# A nanobody against the helical face of a STAS domain

An arginine projects from a helix of the target, a STAS domain-containing protein from Actinomycetota, and offers a binder both a positive charge and a long stem to lean on. Nearby lies another helix, which presents small side chains and exposed backbone.

The target sequence, possibly one domain of the protein: MGMALVHVTRIGTQVVVRLTGELGDAASAELDRAFDEVRVLASSLVAVDLQDVELVEGAGLDFIARLHACWRVKLLNAPTGLRARLASTG

The starting nanobody: DVQLQESGGGLVQAGGSLRLSCAASGSLLSMAVVGWWRQAPGKEREFVARIIDGGIPALADSVKGRFTISIDSAENTLALQMNRLKPEDTAVYYCFAVRRRVYWGQGTQVTVSS

Every structure and binding outcome here comes from computation, and none is measured. Numbering runs sequentially along each chain, without an antibody scheme.

In the starting model, the nanobody's CDR1 and CDR2 meet that arginine, the target's R39. CDR3 lies along the target helix from D62 to C70, joined by framework residue W37. Each mutant is compared with the parent, the best design so far, and a mutation is carried forward only if it improves on that parent.

## The helix ending at C70 and the loop at S43

The first mutation, V102->Y, replaces a CDR3 valine that rests against the target's A65, R66 and A69. It yields a binder predicted to be far looser than the parent. The mutant has no reliable bound arrangement, so its contacts are unknown. A valine lying so close to a helix probably leaves too little room for an aromatic ring.

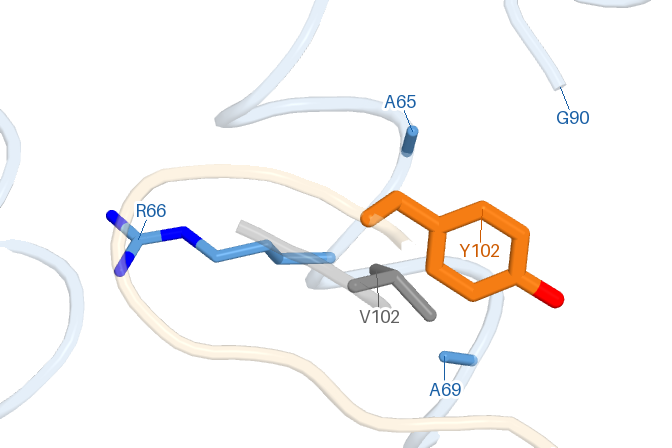
V102->Y beside the target's A65, R66 and A69, with the old side chain gray, the new one orange and target residues blue. These views use one predicted model apiece and draw its polar contacts as dashes; the text counts only contacts that most of the models share.

R50->D alters a CDR2 arginine that hydrogen-bonds to the backbone of the target's S43 and C70. The computed call: much worse. The model settles on no convincing complex. Arginine can reach backbone carbonyls and donate hydrogen bonds to them, whereas aspartate is short and would bring a negative charge toward those oxygens.

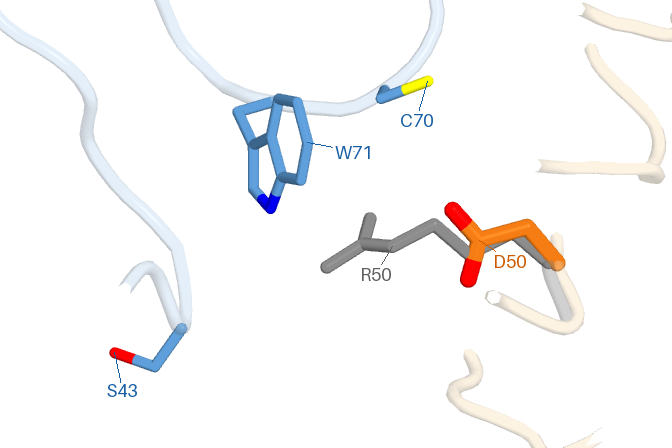
R50->D laid onto the parent's pose, with the target's S43, C70 and W71.

A change is made to CDR3: V98->I, where the valine nestles against the target's F35, R66 and C70. The predicted outcome for binding is a steep decline, and the docking becomes uncertain. Isoleucine is just as hydrophobic and only one methylene larger, which suggests that the valine already fills the available space.

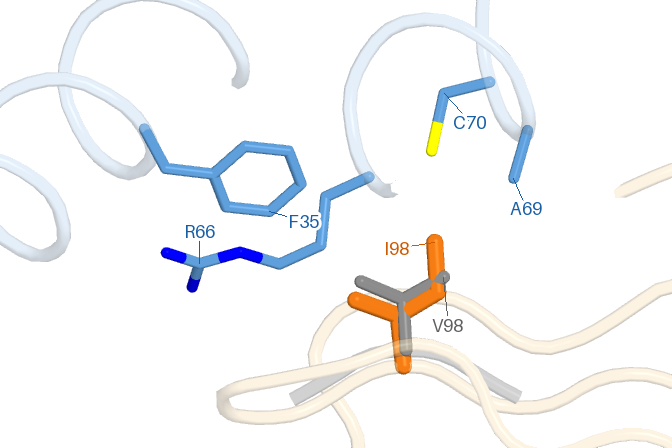
V98->I among the target's F35, R66, A69 and C70.

F96->L exchanges the CDR3 ring that covers the target's A69 for a branched aliphatic group. In the model, the change seems to hurt badly, leaving no dependable pose. An alanine exposes a shallow surface, and a broad, flat ring may cover it in a way that leucine cannot.

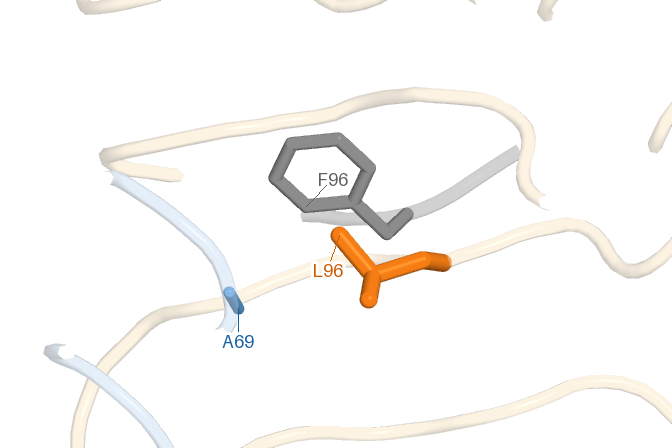
F96->L next to the target's A69.

## Side chains facing R39 and A69

D53->Y removes a CDR2 aspartate that both lies against the target's R39 and forms a salt bridge with it. The result is a looser binder by prediction. Tyrosine still touches R39 but cannot pair with its charge. Elsewhere, the backbone of binder A32 gains a hydrogen bond to R39 and binder V33 meets the target's F35, while binder R100 loses its backbone hydrogen bond to the target's R66. The gains apparently do not repay the lost polar interactions.

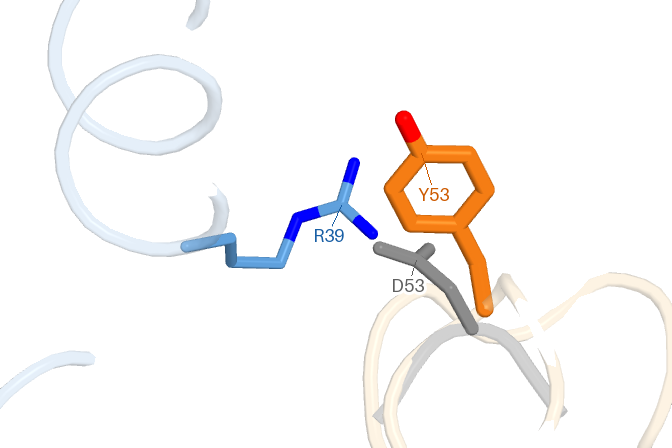
D53->Y alongside the target's R39.

F96->Y keeps the binder's ring over the target's A69 and adds a hydroxyl. The modelled call: far worse. No trustworthy complex emerges, so aromatic character alone seems insufficient. The hydroxyl may be crowded, or buried without a hydrogen-bonding partner.

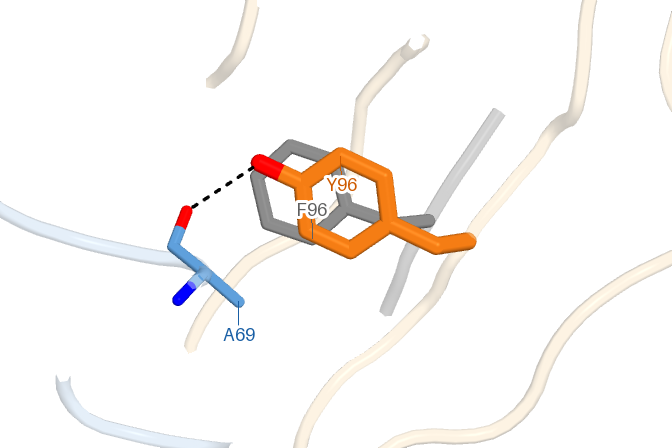
F96->Y with the target's A69.

## CDR1 and CDR3 at the rim

The next change to the binder is L29->F, at a CDR1 leucine with no lasting contact with the target. The computed outcome is an improvement, and this mutant becomes the parent. The phenylalanine makes no lasting contact either, so the interface does not explain the gain. An effect on the shape of CDR1 is one possibility.

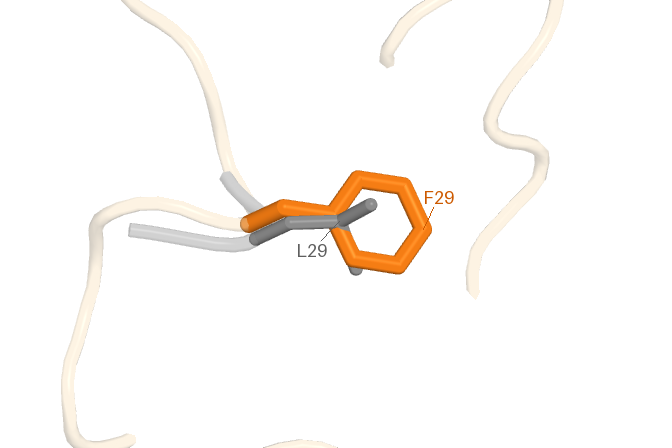
L29->F, with no target residue near enough to draw.

R100->E reverses a charge in CDR3. The arginine forms a salt bridge with the target's D32 in the starting model, but in the present parent it holds only a backbone hydrogen bond to the target's R66. The change seems to help predicted binding and is carried forward. Glutamate keeps that bond, which needs no particular side chain. A negative charge may sit more comfortably between the binder's R99 and R101 and near the target's R66, although no new salt bridge appears.

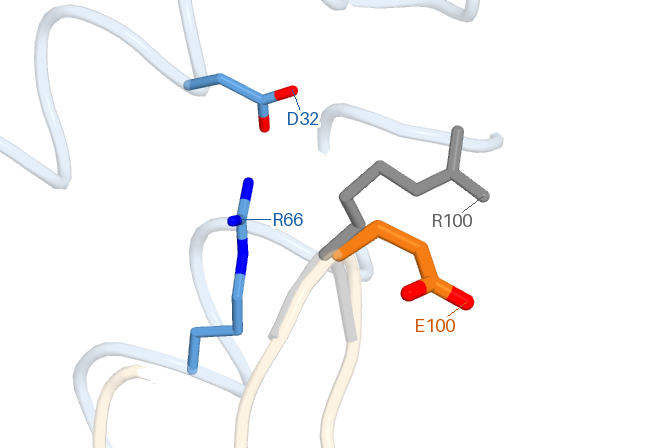
R100->E near the target's D32 and R66.

M31->F replaces a CDR1 methionine that has no consistent partner on the target. It yields a binder predicted to be tighter, so the parent now carries L29->F/M31->F/R100->E. The new ring also stays clear of the target, but the binder's framework R45 gains a hydrogen bond to the backbone of the target's G90. The benefit is probably indirect, perhaps a small shift in how the nanobody sits.

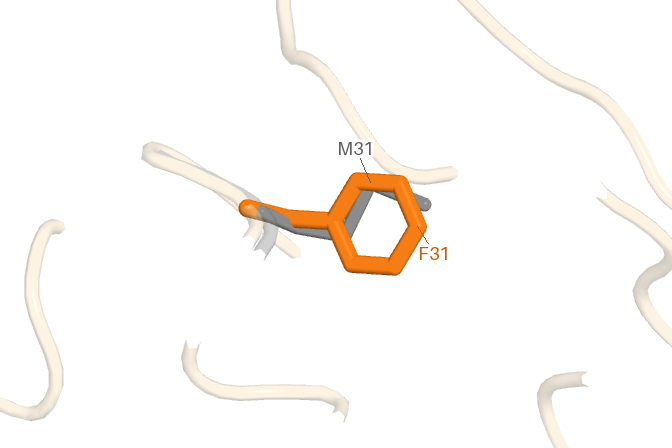
M31->F, with no target residue within drawing range.

A32->I enlarges a CDR1 alanine that touches the target's R39. The predicted call: worse. Isoleucine keeps the R39 contact and also reaches the target's F35, so the contacts do not account for the decline. Touching more of the target does not guarantee a better fit.

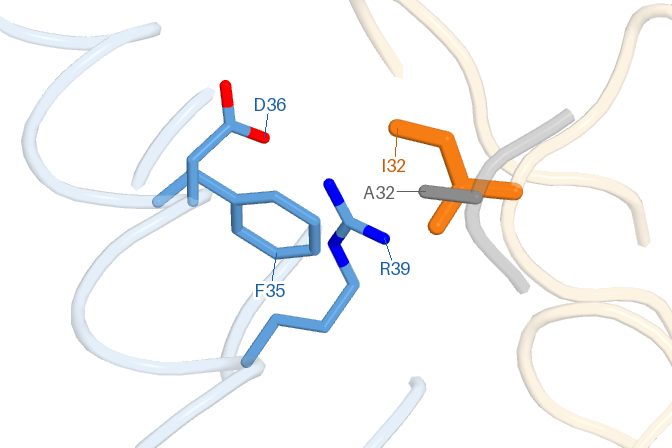
A32->I beside the target's F35, D36 and R39.

## The surface around A69, C70 and S43

Another change is made at the binder's ring over the target's A69: F96->I. The modelled outcome for binding is a sharp decline. Isoleucine only grazes A69, and other contacts go too. Binder W37 loses its hydrogen bond to the A69 backbone, binder R50 loses its bond to the S43 backbone, and binder I52 leaves the target's R39. Together with the leucine and tyrosine mutants, this suggests that phenylalanine's exact shape helps seat the whole interface.

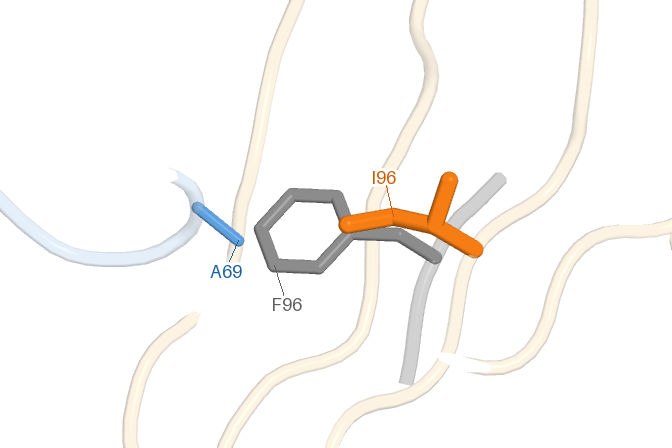
F96->I facing the target's A69.

R50->K keeps the positive charge of the binder's arginine, which in this parent bonds to the backbone of the target's S43 and C70 and also presses against C70. The change seems to hurt computed binding. Lysine retains the bond to C70 but neither the packing there nor the bond to S43, and binder I52 loses touch with the target's W71. A single amino group apparently cannot span the site as the wide guanidinium group does.

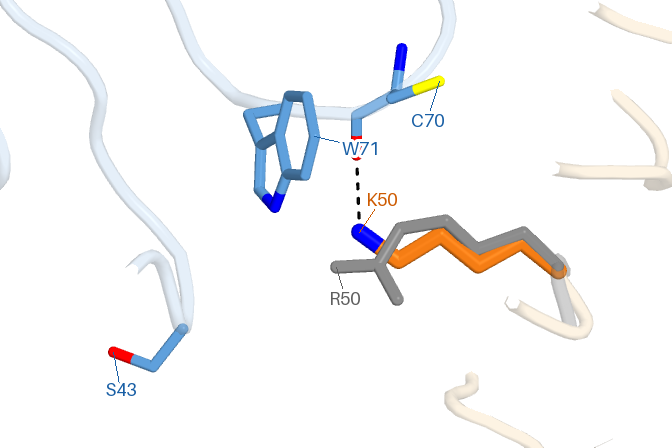
R50->K with the target's S43, C70 and W71.

R50->L puts a purely hydrophobic side chain in place of that same bridge between the target's S43 and C70. It yields a looser binder in the model. Leucine lies against C70 but cannot hydrogen-bond to the backbone, and binder I52 again parts from the target's W71. Nonpolar contact seems to replace only part of what arginine supplies.

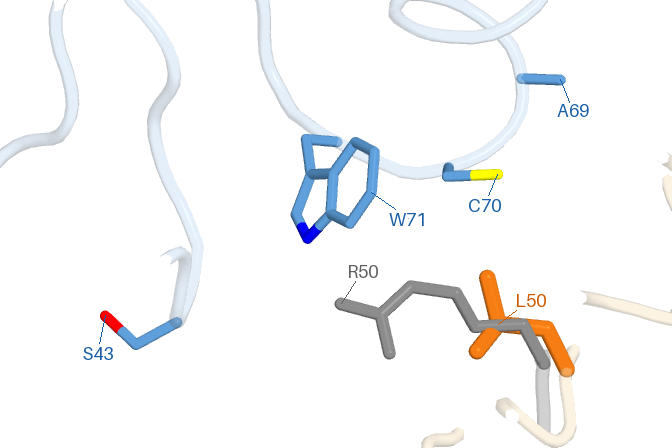
R50->L amid the target's S43, A69, C70 and W71.

## Across the two helices

A32->V makes a modest addition to the binder alanine beside the target's R39. The computed call: no appreciable difference, and the parent stays. Valine touches R39 just as alanine does, so its extra methyl groups appear to be accommodated without adding anything useful.

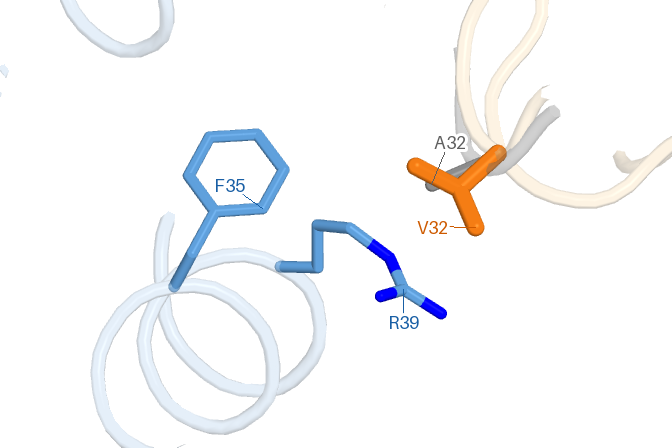
A32->V near the target's F35 and R39.

A change is made to CDR3: V102->D, at the valine lying on the target's A65, R66 and A69. The predicted outcome is a large decline, with no credible bound pose. Although R66 is positive, aspartate would probably have to shed water against the alanine methyl groups. With the tyrosine result, this points to a need for a side chain that is both compact and nonpolar.

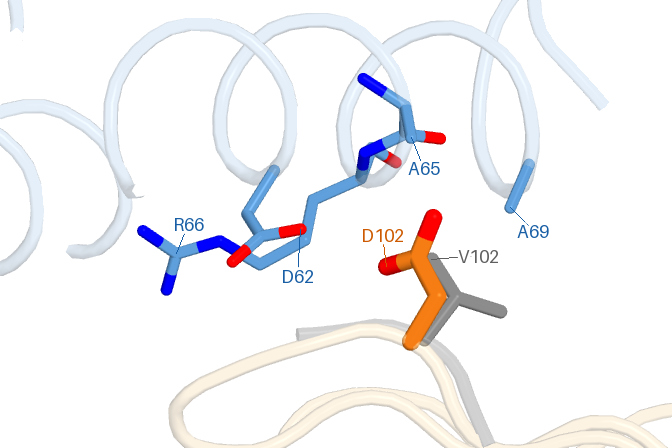
V102->D laid onto the parent's pose, with the target's D62, A65, R66 and A69.

A32->W puts the largest side chain in place of the binder alanine that touches the target's R39. The change seems to do essentially nothing to predicted binding and is not kept. Tryptophan reaches the target's D32 and F35 as well as R39, and binder V33 gains contact with F35. The position evidently has room, so bulk alone cannot explain the isoleucine result, yet the extra contacts bring no net reward.

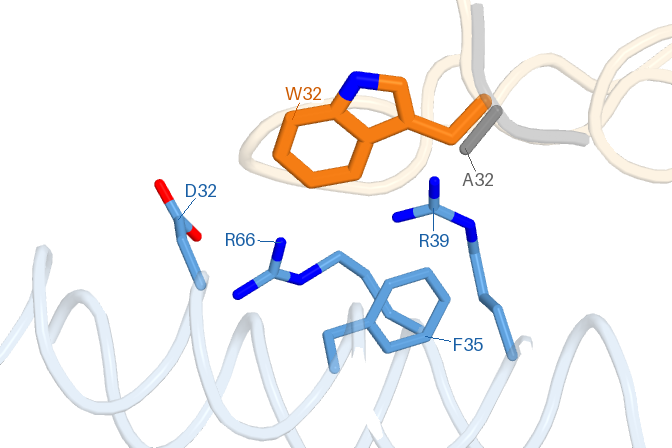
A32->W against the target's D32, F35, R39 and R66.

V98->F replaces the CDR3 valine that, in this parent, fits against the target's F35 and R66. It yields a binder predicted to be much looser, for which no stable placement is found. A ring could in principle stack with either target residue, but, as with isoleucine, the likely obstacle is lack of space.

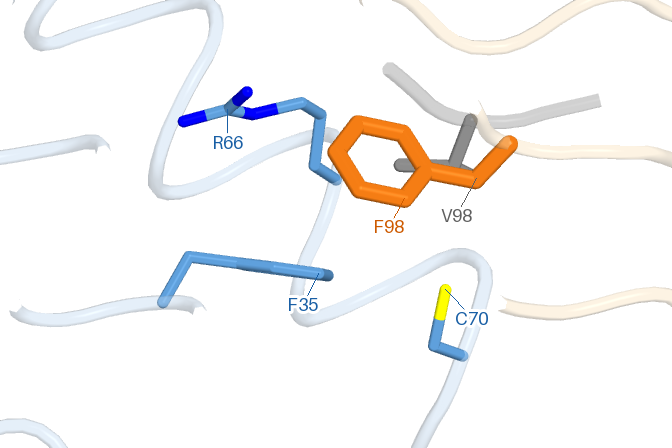
V98->F among the target's F35, R66 and C70.

R50->M offers a long, flexible, uncharged substitute for the binder arginine that bonds to the backbone of the target's S43 and C70. The modelled call: far worse. Methionine keeps only nonpolar contact with C70. Like every other replacement here, it lacks the guanidinium group that seems to tie this region together, though the contacts do not show why it fares worse than leucine.

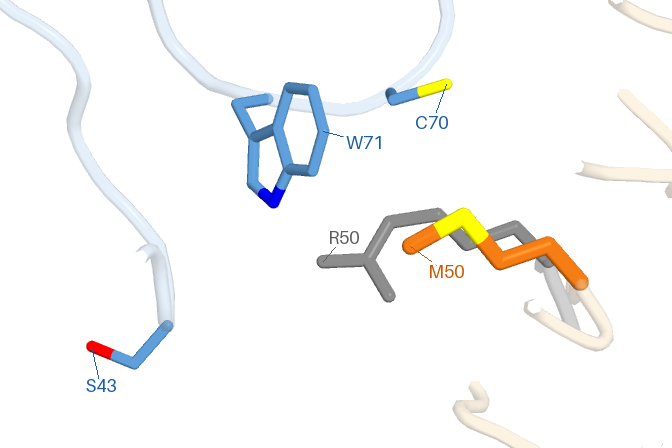
R50->M beside the target's S43, C70 and W71.

## What the target asks of a binder

The best design carries L29->F/M31->F/R100->E. It is predicted to bind far better than the starting nanobody, and its interface is modelled with confidence.

Its sequence: DVQLQESGGGLVQAGGSLRLSCAASGSLFSFAVVGWWRQAPGKEREFVARIIDGGIPALADSVKGRFTISIDSAENTLALQMNRLKPEDTAVYYCFAVRERVYWGQGTQVTVSS

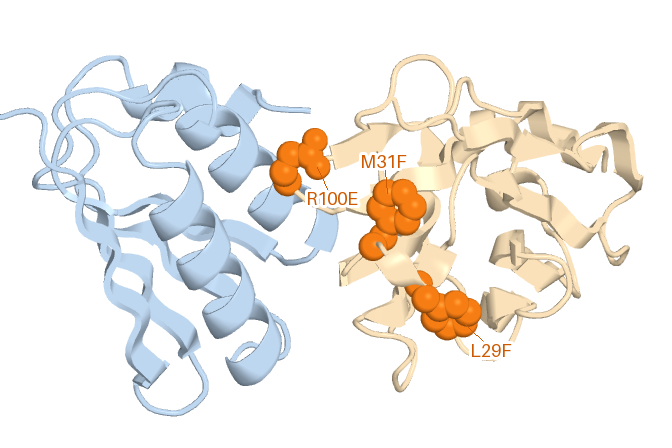
The final complex, with the target pale blue, the binder pale orange and the side chains at L29->F/M31->F/R100->E as orange spheres.

The predictions favor a closely fitted, nonpolar CDR3 surface: phenylalanine at binder position 96 over the target's A69, valine at 98 against F35 and R66, and valine at 102 against A65, R66 and A69. In CDR2 they favor arginine at 50, bonding to the backbone of the target's S43 and C70, and aspartate at 53, pairing with R39. The binder's W37 and R45 add hydrogen bonds to the target backbone, though neither is tested by mutation.

The predicted gains lie outside this core, with phenylalanines at binder positions 29 and 31 and glutamate at 100, none of which works through an evident new side-chain contact. Binder position 32 accepts alanine, valine or tryptophan about equally, but isoleucine less well.

The predictions argue against added bulk at binder positions 98 and 102, a negative charge at 102, even close substitutes for F96, and trading the polar interactions of R50 or D53 for packing alone.